# Designing a minibinder against a PadR family regulator

A lone tryptophan sits on a loop in this binding site, alongside helices bearing hydrophobic and charged side chains. The target is a PadR family transcriptional regulator from a Candidatus Woesearchaeota archaeon, and the binder is a three-helix protein of 83 residues. All structures and effects on binding here are computed predictions, not measurements.

Target sequence: MDGCLKLAVLKRLSRKPLAGYGLMQAIAEETGWKPSPGSMYPLLNTLVKENLATVKEEGRRRIYTITKDGSAALQELLGQNRAVFERLAGQLRVCSPNHPADDDMRLIGERLSKGEAPFGWLTHDVLETRRLVLQVAGKKASEADKRLIRRAFAQLISTLRRAA

Starting binder: MSLAEKLEEDLEKAIKELKKAAKEVKKAKEENGNSPATLAFKKKVLEEARSVIIDIMQTGPNLPLKVVQKLADKMDEILELLQ

The predicted pose of the binder on its target:
Amino acid sequence: MDGCLKLAVLKRLSRKPLAGYGLMQAIAEETGWKPSPGSMYPLLNTLVKENLATVKEEGRRRIYTITKDGSAALQELLGQNRAVFERLAGQLRVCSPNHPADDDMRLIGERLSKGEAPFGWLTHDVLETRRLVLQVAGKKASEADKRLIRRAFAQLISTLRRAA
Amino acid sequence: MSLAEKLEEDLEKAIKELKKAAKEVKKAKEENGNSPATLAFKKKVLEEARSVIIDIMQTGPNLPLKVVQKLADKMDEILELLQ
């Protein structure tokens, strides 16, 4: 994972020192998706080896703390993500100025520049729903199934409007 | 396959289809100018491009930066075809 889990870990360590389990929980809570120990601990070992984080044993836990070099790496990653988004959003504004979604894209860009998931704690649910919708929309469905799915979406939309 | 890998695969597929559509918009513009039909077609393809860009940005925190940059470069090409 050349950058995505690395960014998430460095961001959380920039707030406070954390154990590996605490990092997995914080990422899951903020995005809805929990990284596996099999991906987390090799990354943490790499960060320590590269001096982007230090590790200290406190009882039975290993506590990771971001270094000055780790903070610099975080800022570079945030800048790279922001630059990609700003480039694409800028081209869209040239092609389609004053689009109603421009405010949404601005919010997404602001969250990405802070290393935050654009949909926050809904991120996993949003991405999984998108994946499933693409699979379902490509198949013939009974009229009963179509009505059931449309009703579920209507309920979701109604709920989101109340929460907004 | 992880959710991120599935989304990357879906994004590549969507980008490929979008590029085909953008080429058709360019061809229509070359043949018919900016007729109302051509502009309506361009607008539909731009809405699809916007959706894909949002998907790239949402998925990006879970993908290697090189992959995000590659997908973004493909979108640059598509948006240039649409201008």

Each variant mutates the parent sequence, meaning the best binder so far.

1. What happens if we change leucine 46 and glutamine 58, both in helix 2, to phenylalanine? Prediction: binding is much weaker. In the parent, Leu46 rests against target Cys95, and Gln58 against target Pro118 and Phe119. The variant has no reliable placement, so neither ring can be singled out.

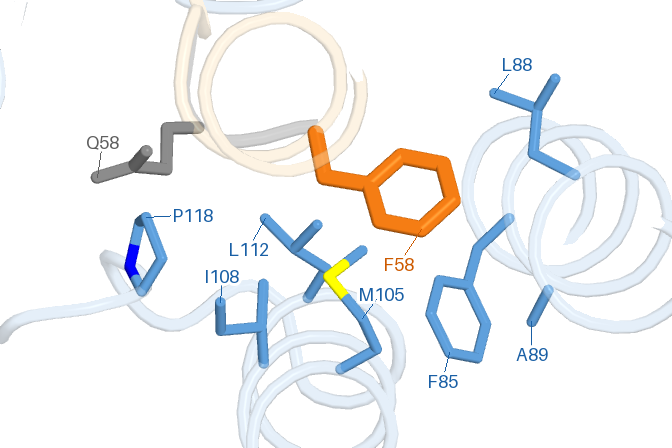
Glutamine 58 to phenylalanine near target Ile108, Leu112 and Pro118, with the old side chain gray, the new one orange and target residues blue. In every panel, a dashed line is a polar contact in that particular model; some don't hold up in repeat predictions, and the text doesn't count them.

2. What about arginine 50 to alanine in helix 2, with the terminal glutamine 83 to alanine? Prediction: the pair is computed to be strongly unfavorable. Binder Arg50 lies against target Leu92 and His99 and forms a salt bridge with Asp102, while binder Gln83 meets target Cys95. The new pose is uncertain, but alanine cannot supply that bridge.

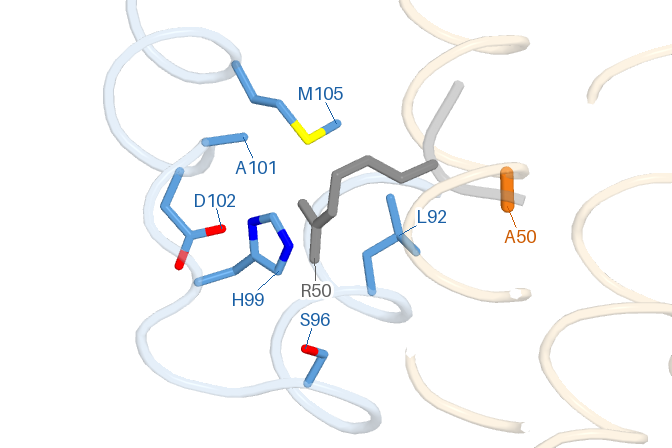
Arginine 50 to alanine, overlaid on the parent's pose, near target Leu92, His99 and Asp102.

3. How does glycine 60 to alanine in helix 2 fare with aspartate 76 to arginine in helix 3? Prediction: it comes out behind. Ala60 gains contact with target Phe85, but binder positions 73 and 76 both lose their salt bridges to target Arg87. Placing a positive charge near that arginine plausibly outweighs the added packing.

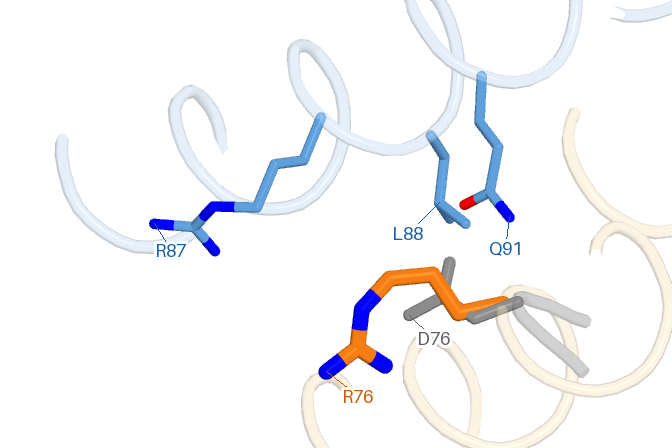
Aspartate 76 to arginine beside target Arg87, Leu88 and Gln91.

4. What follows from leucine 3 to alanine in helix 1, plus arginine 50 to methionine? Prediction: expected affinity is far lower. The parent's Leu3 touches target Trp33, His124 and Glu128. Alanine shortens that reach, and methionine keeps a long chain without arginine's charge. No dependable pose shows which loss matters more.

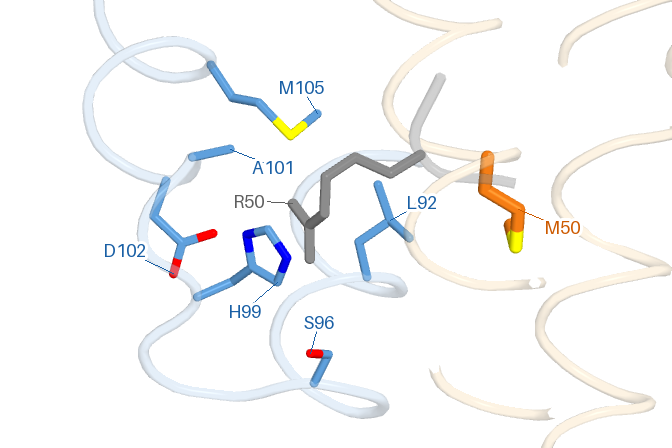
Arginine 50 to methionine, overlaid on the parent's pose, near target Leu92, His99 and Asp102.

5. Suppose we change leucine 63 to glutamate in the loop before helix 3, and alanine 72 to aspartate within that helix? Prediction: this is severely damaging. Binder Leu63 only grazes target Cys4, whereas binder Ala72 sits against target Leu88. Burying a charge there may be costly, though the variant's placement is unresolved.

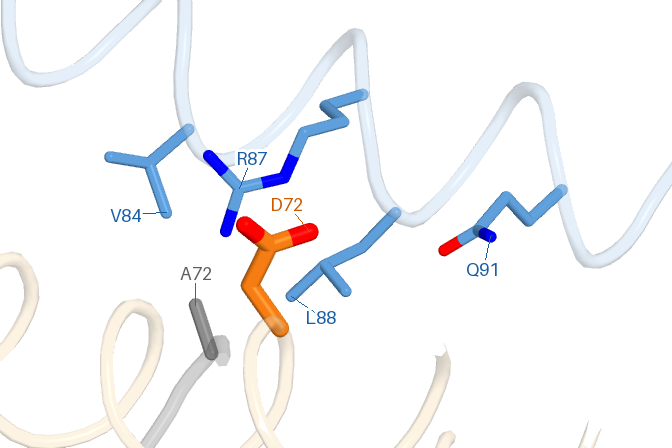
Alanine 72 to aspartate, overlaid on the parent's pose, near target Val84, Arg87 and Leu88.

6. What do isoleucine 53 to valine in helix 2 and aspartate 76 to arginine do together? Prediction: they weaken modelled binding. The parent's Ile53 nestles against target Leu88 and Leu92. Valine offers less hydrophobic surface, and the charge reversal again removes a partner for target Arg87. Without a trustworthy pose, both explanations are tentative.

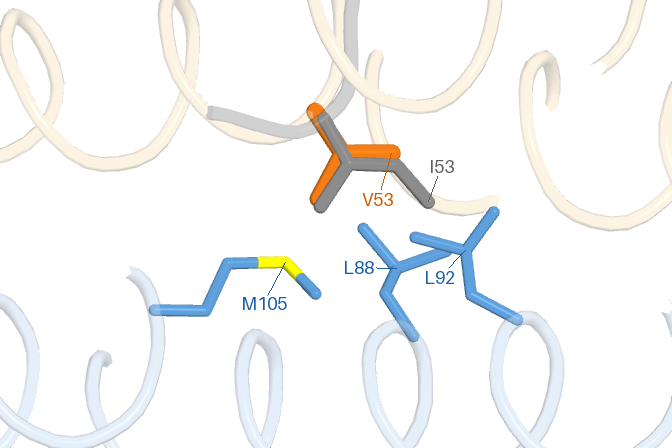
Isoleucine 53 to valine beside target Leu88, Leu92 and Met105.

7. What about leucine 3 to lysine, with threonine 59 to asparagine in helix 2? Prediction: the variant comes out ahead and becomes the parent sequence. Lys3 keeps no steady contact where leucine had packed, and Asn59 skims target Leu127, as threonine did, along with Arg130. Binder Leu79 gains target Val94 while other packing disappears, so the contacts do not readily explain the gain.

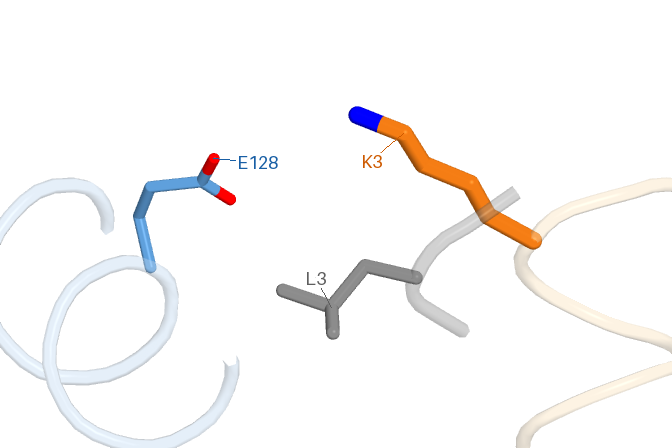
Leucine 3 to lysine near target Glu128, with the old binder overlaid on the new pose.

8. What if leucine 63 and alanine 72 both change to tyrosine? Prediction: computed affinity falls sharply. The parent's Leu63 is peripheral, but its Ala72 fits against target Arg87 and Leu88, with a backbone hydrogen bond to Gln91. No clear pose emerges. Together with the aspartate variant, this suggests limited room at position 72, although position 63 changes both times.

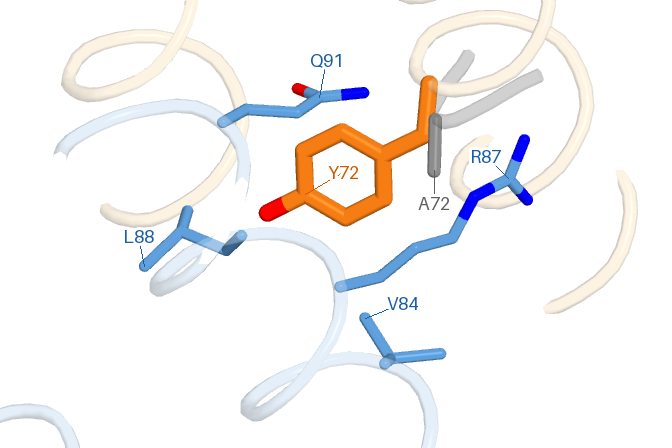
Alanine 72 to tyrosine beside target Arg87, Leu88 and Gln91.

9. How does lysine 6 to leucine in helix 1 fare with asparagine 62 to methionine in the loop? Prediction: the pair is favorable, and both mutations are carried forward. Position 6 has no stable contact before or after. Position 62 trades faint contacts with target Met1 and Leu127 for a faint one with Cys4. Both positions become more hydrophobic, but the contacts leave the benefit unexplained.

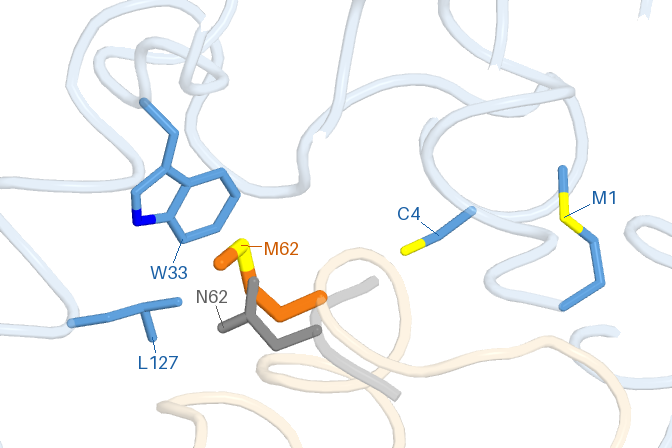
Asparagine 62 to methionine near target Met1, Cys4, Trp33 and Leu127.

10. Suppose we return lysine 3 to leucine and change the loop's proline 61 to alanine? Prediction: binding weakens greatly. Pro61 presses against target Leu112, which Ala61 merely brushes, and binder Met57 loses that partner too. Position 3 makes only glancing contacts either way. Proline's rigidity may hold the loop in place, though its effect is not isolated.

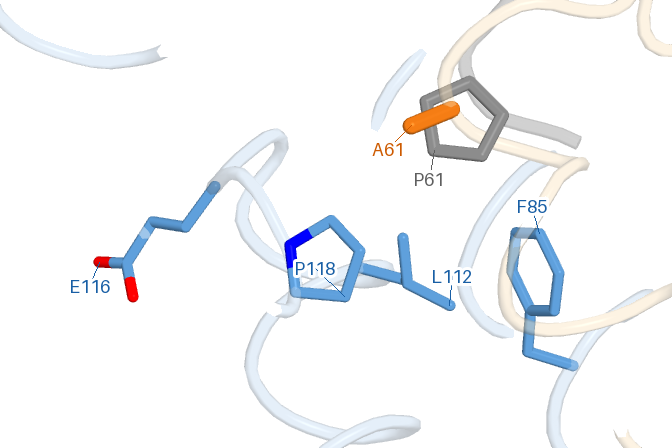
Proline 61 to alanine near target Phe85, Leu112 and Pro118.

11. What comes of arginine 50 to isoleucine, with glutamine 69 to serine in helix 3? Prediction: the variant falls far behind. In this parent, Arg50 hydrogen-bonds to target Ser96 and His99 besides pairing with Asp102, and isoleucine's side chain can do none of this. Serine may also fall short of target Val84, which Gln69 reaches. The variant's own pose is uncertain.

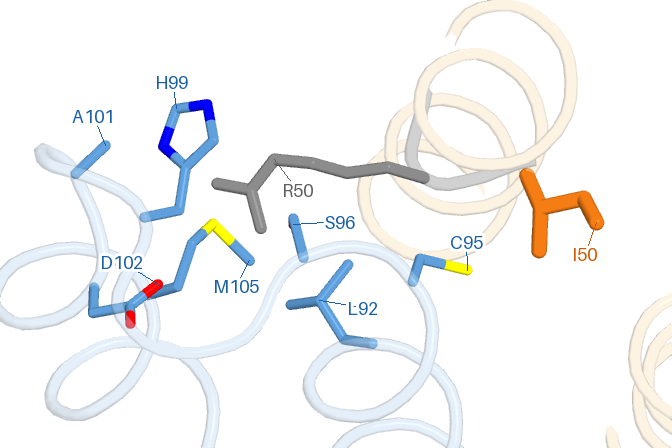
Arginine 50 to isoleucine, overlaid on the parent's pose, near target Ser96, His99 and Asp102.

12. And leucine 46 to asparagine with arginine 50 to glutamine? Prediction: the combination is highly unfavorable. Asn46 stays against target Cys95 and adds a hydrogen bond to its backbone. Gln50 retains packing and a hydrogen bond to target His99, but loses the Ser96 hydrogen bond and Asp102 salt bridge. Polarity without charge seems insufficient here.

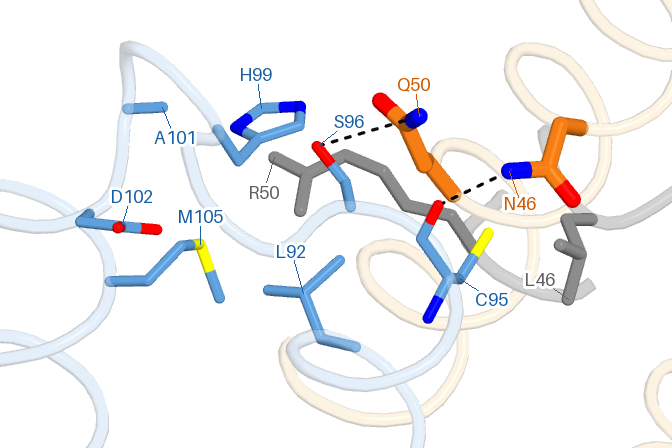
Arginine 50 to glutamine and leucine 46 to asparagine near target Cys95, His99 and Asp102.

13. What happens with leucine 46 to phenylalanine and isoleucine 56 to asparagine, both in helix 2? Prediction: modelled affinity is much lower. The parent's Ile56 leans on target Leu88, a poor partner for a polar amide. That is a plausible cause, but the variant cannot be placed with confidence.

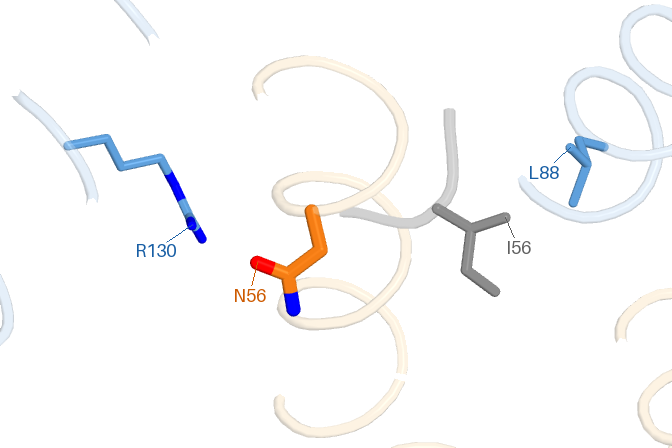
Isoleucine 56 to asparagine, overlaid on the parent's pose, near target Leu88 and Arg130.

14. What about glutamine 58 to isoleucine with methionine 62 to phenylalanine? Prediction: the pair strengthens computed binding and joins the parent sequence. Ile58 keeps glutamine's contact with target Phe119 and adds Leu127 and Arg130. Where Met62 only grazed target Cys4, Phe62 settles against target Trp33, Thr123 and Leu127. Together they probably cover this largely hydrophobic patch more fully.

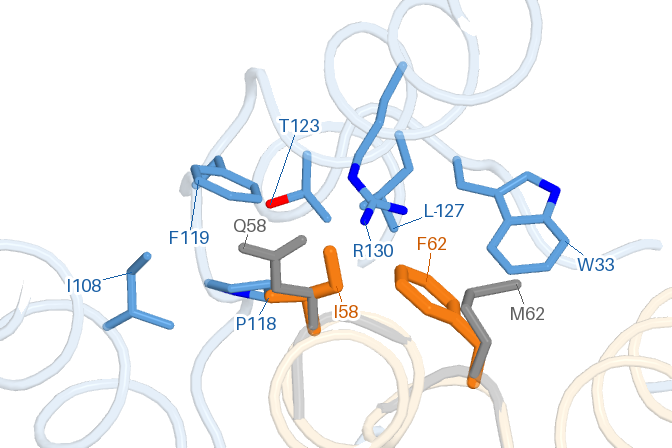
Glutamine 58 to isoleucine and methionine 62 to phenylalanine near target Trp33, Phe119, Thr123 and Leu127.

15. How does leucine 46 to phenylalanine fare with aspartate 76 to serine? Prediction: the pair is tolerated, with essentially no change, and the parent stays. Phe46 meets target Cys95 more fully than leucine does. Ser76 replaces the salt bridge to target Arg87 with a hydrogen bond and keeps one to Gln91. This hints that Phe46's companion mutations drive the losses in variants 1 and 13, although the parents differ.

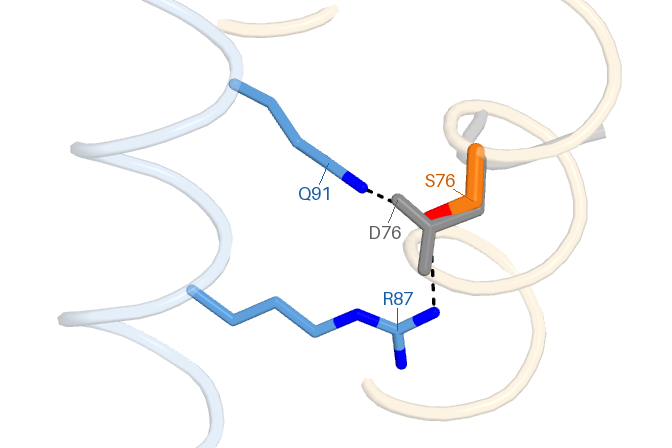
Aspartate 76 to serine beside target Arg87 and Gln91.

16. What if aspartate 76 to serine comes instead with leucine 65 to phenylalanine in helix 3? Prediction: this is very damaging. Position 65 moves from target Gln80 and Asn81 to Gln80 and Val84, and Ser76 makes no bond to target Arg87. The pose shifts, costing binder Ile53, Ile54 and Ile56 some packing. Since Ser76 is tolerated in variant 15, the bulky ring is the likelier cause.

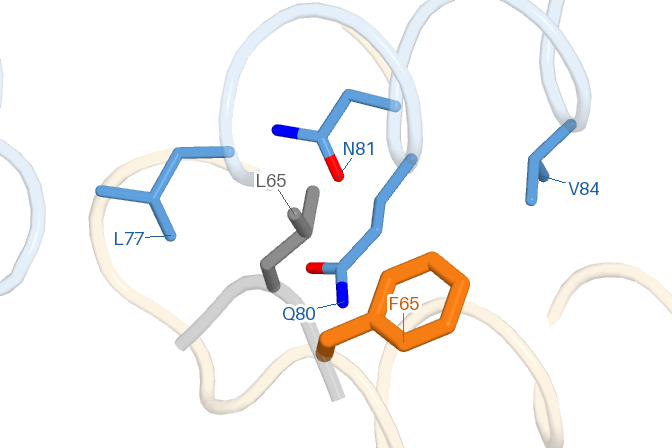
Leucine 65 to phenylalanine near target Gln80, Asn81 and Val84.

17. What follows from arginine 50 to alanine with aspartate 55 to asparagine in helix 2? Prediction: expected affinity drops steeply. Ala50 scarcely reaches the target and loses arginine's polar bonds, while Asn55 turns a salt bridge with target Arg130 into a hydrogen bond. The lost charge pairs probably account for the drop.

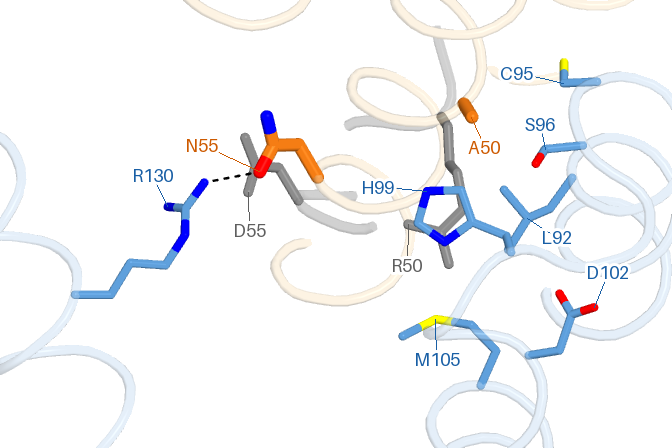
Arginine 50 to alanine and aspartate 55 to asparagine near target His99, Asp102 and Arg130.

The best design is variant 14, which comes out far ahead of the start in the prediction and has a confidently modelled interface. It carries leucine 3 to lysine, lysine 6 to leucine, glutamine 58 to isoleucine, threonine 59 to asparagine and asparagine 62 to phenylalanine.

Final binder: MSKAELLEEDLEKAIKELKKAAKEVKKAKEENGNSPATLAFKKKVLEEARSVIIDIMINGPFLPLKVVQKLADKMDEILELLQ

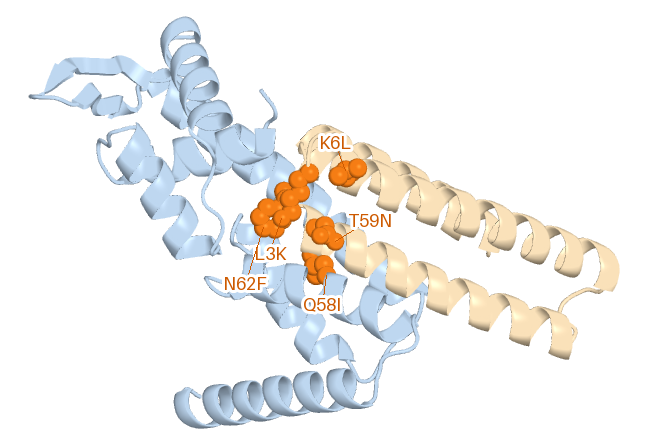
The final complex, with the target pale blue, the binder pale orange and side chains that differ from the start as orange spheres.

So what does this target want? Because the mutations come in pairs, lessons about single positions are inferences. The predictions most consistently favor arginine at binder position 50, facing target Ser96, His99 and Asp102. They favor a hydrophobic helix 2 face of Ile53, Ile54, Ile56 and Met57 over target Leu88, Leu92 and Met105. Nearby, they favor binder Pro61 against target Leu112, and a branched Ile58 with an aromatic Phe62 across target Trp33, Phe119 and Leu127.

Acidic binder residues complete the modelled interface, with Asp55 facing target Arg130, and Asp73 and Asp76 facing target Arg87, though serine can be tolerated at 76. The predictions argue against removing the charge at 50, a polar residue at 56, a positive charge at 76, phenylalanine at 58 or 65, and bulk or negative charge at 72.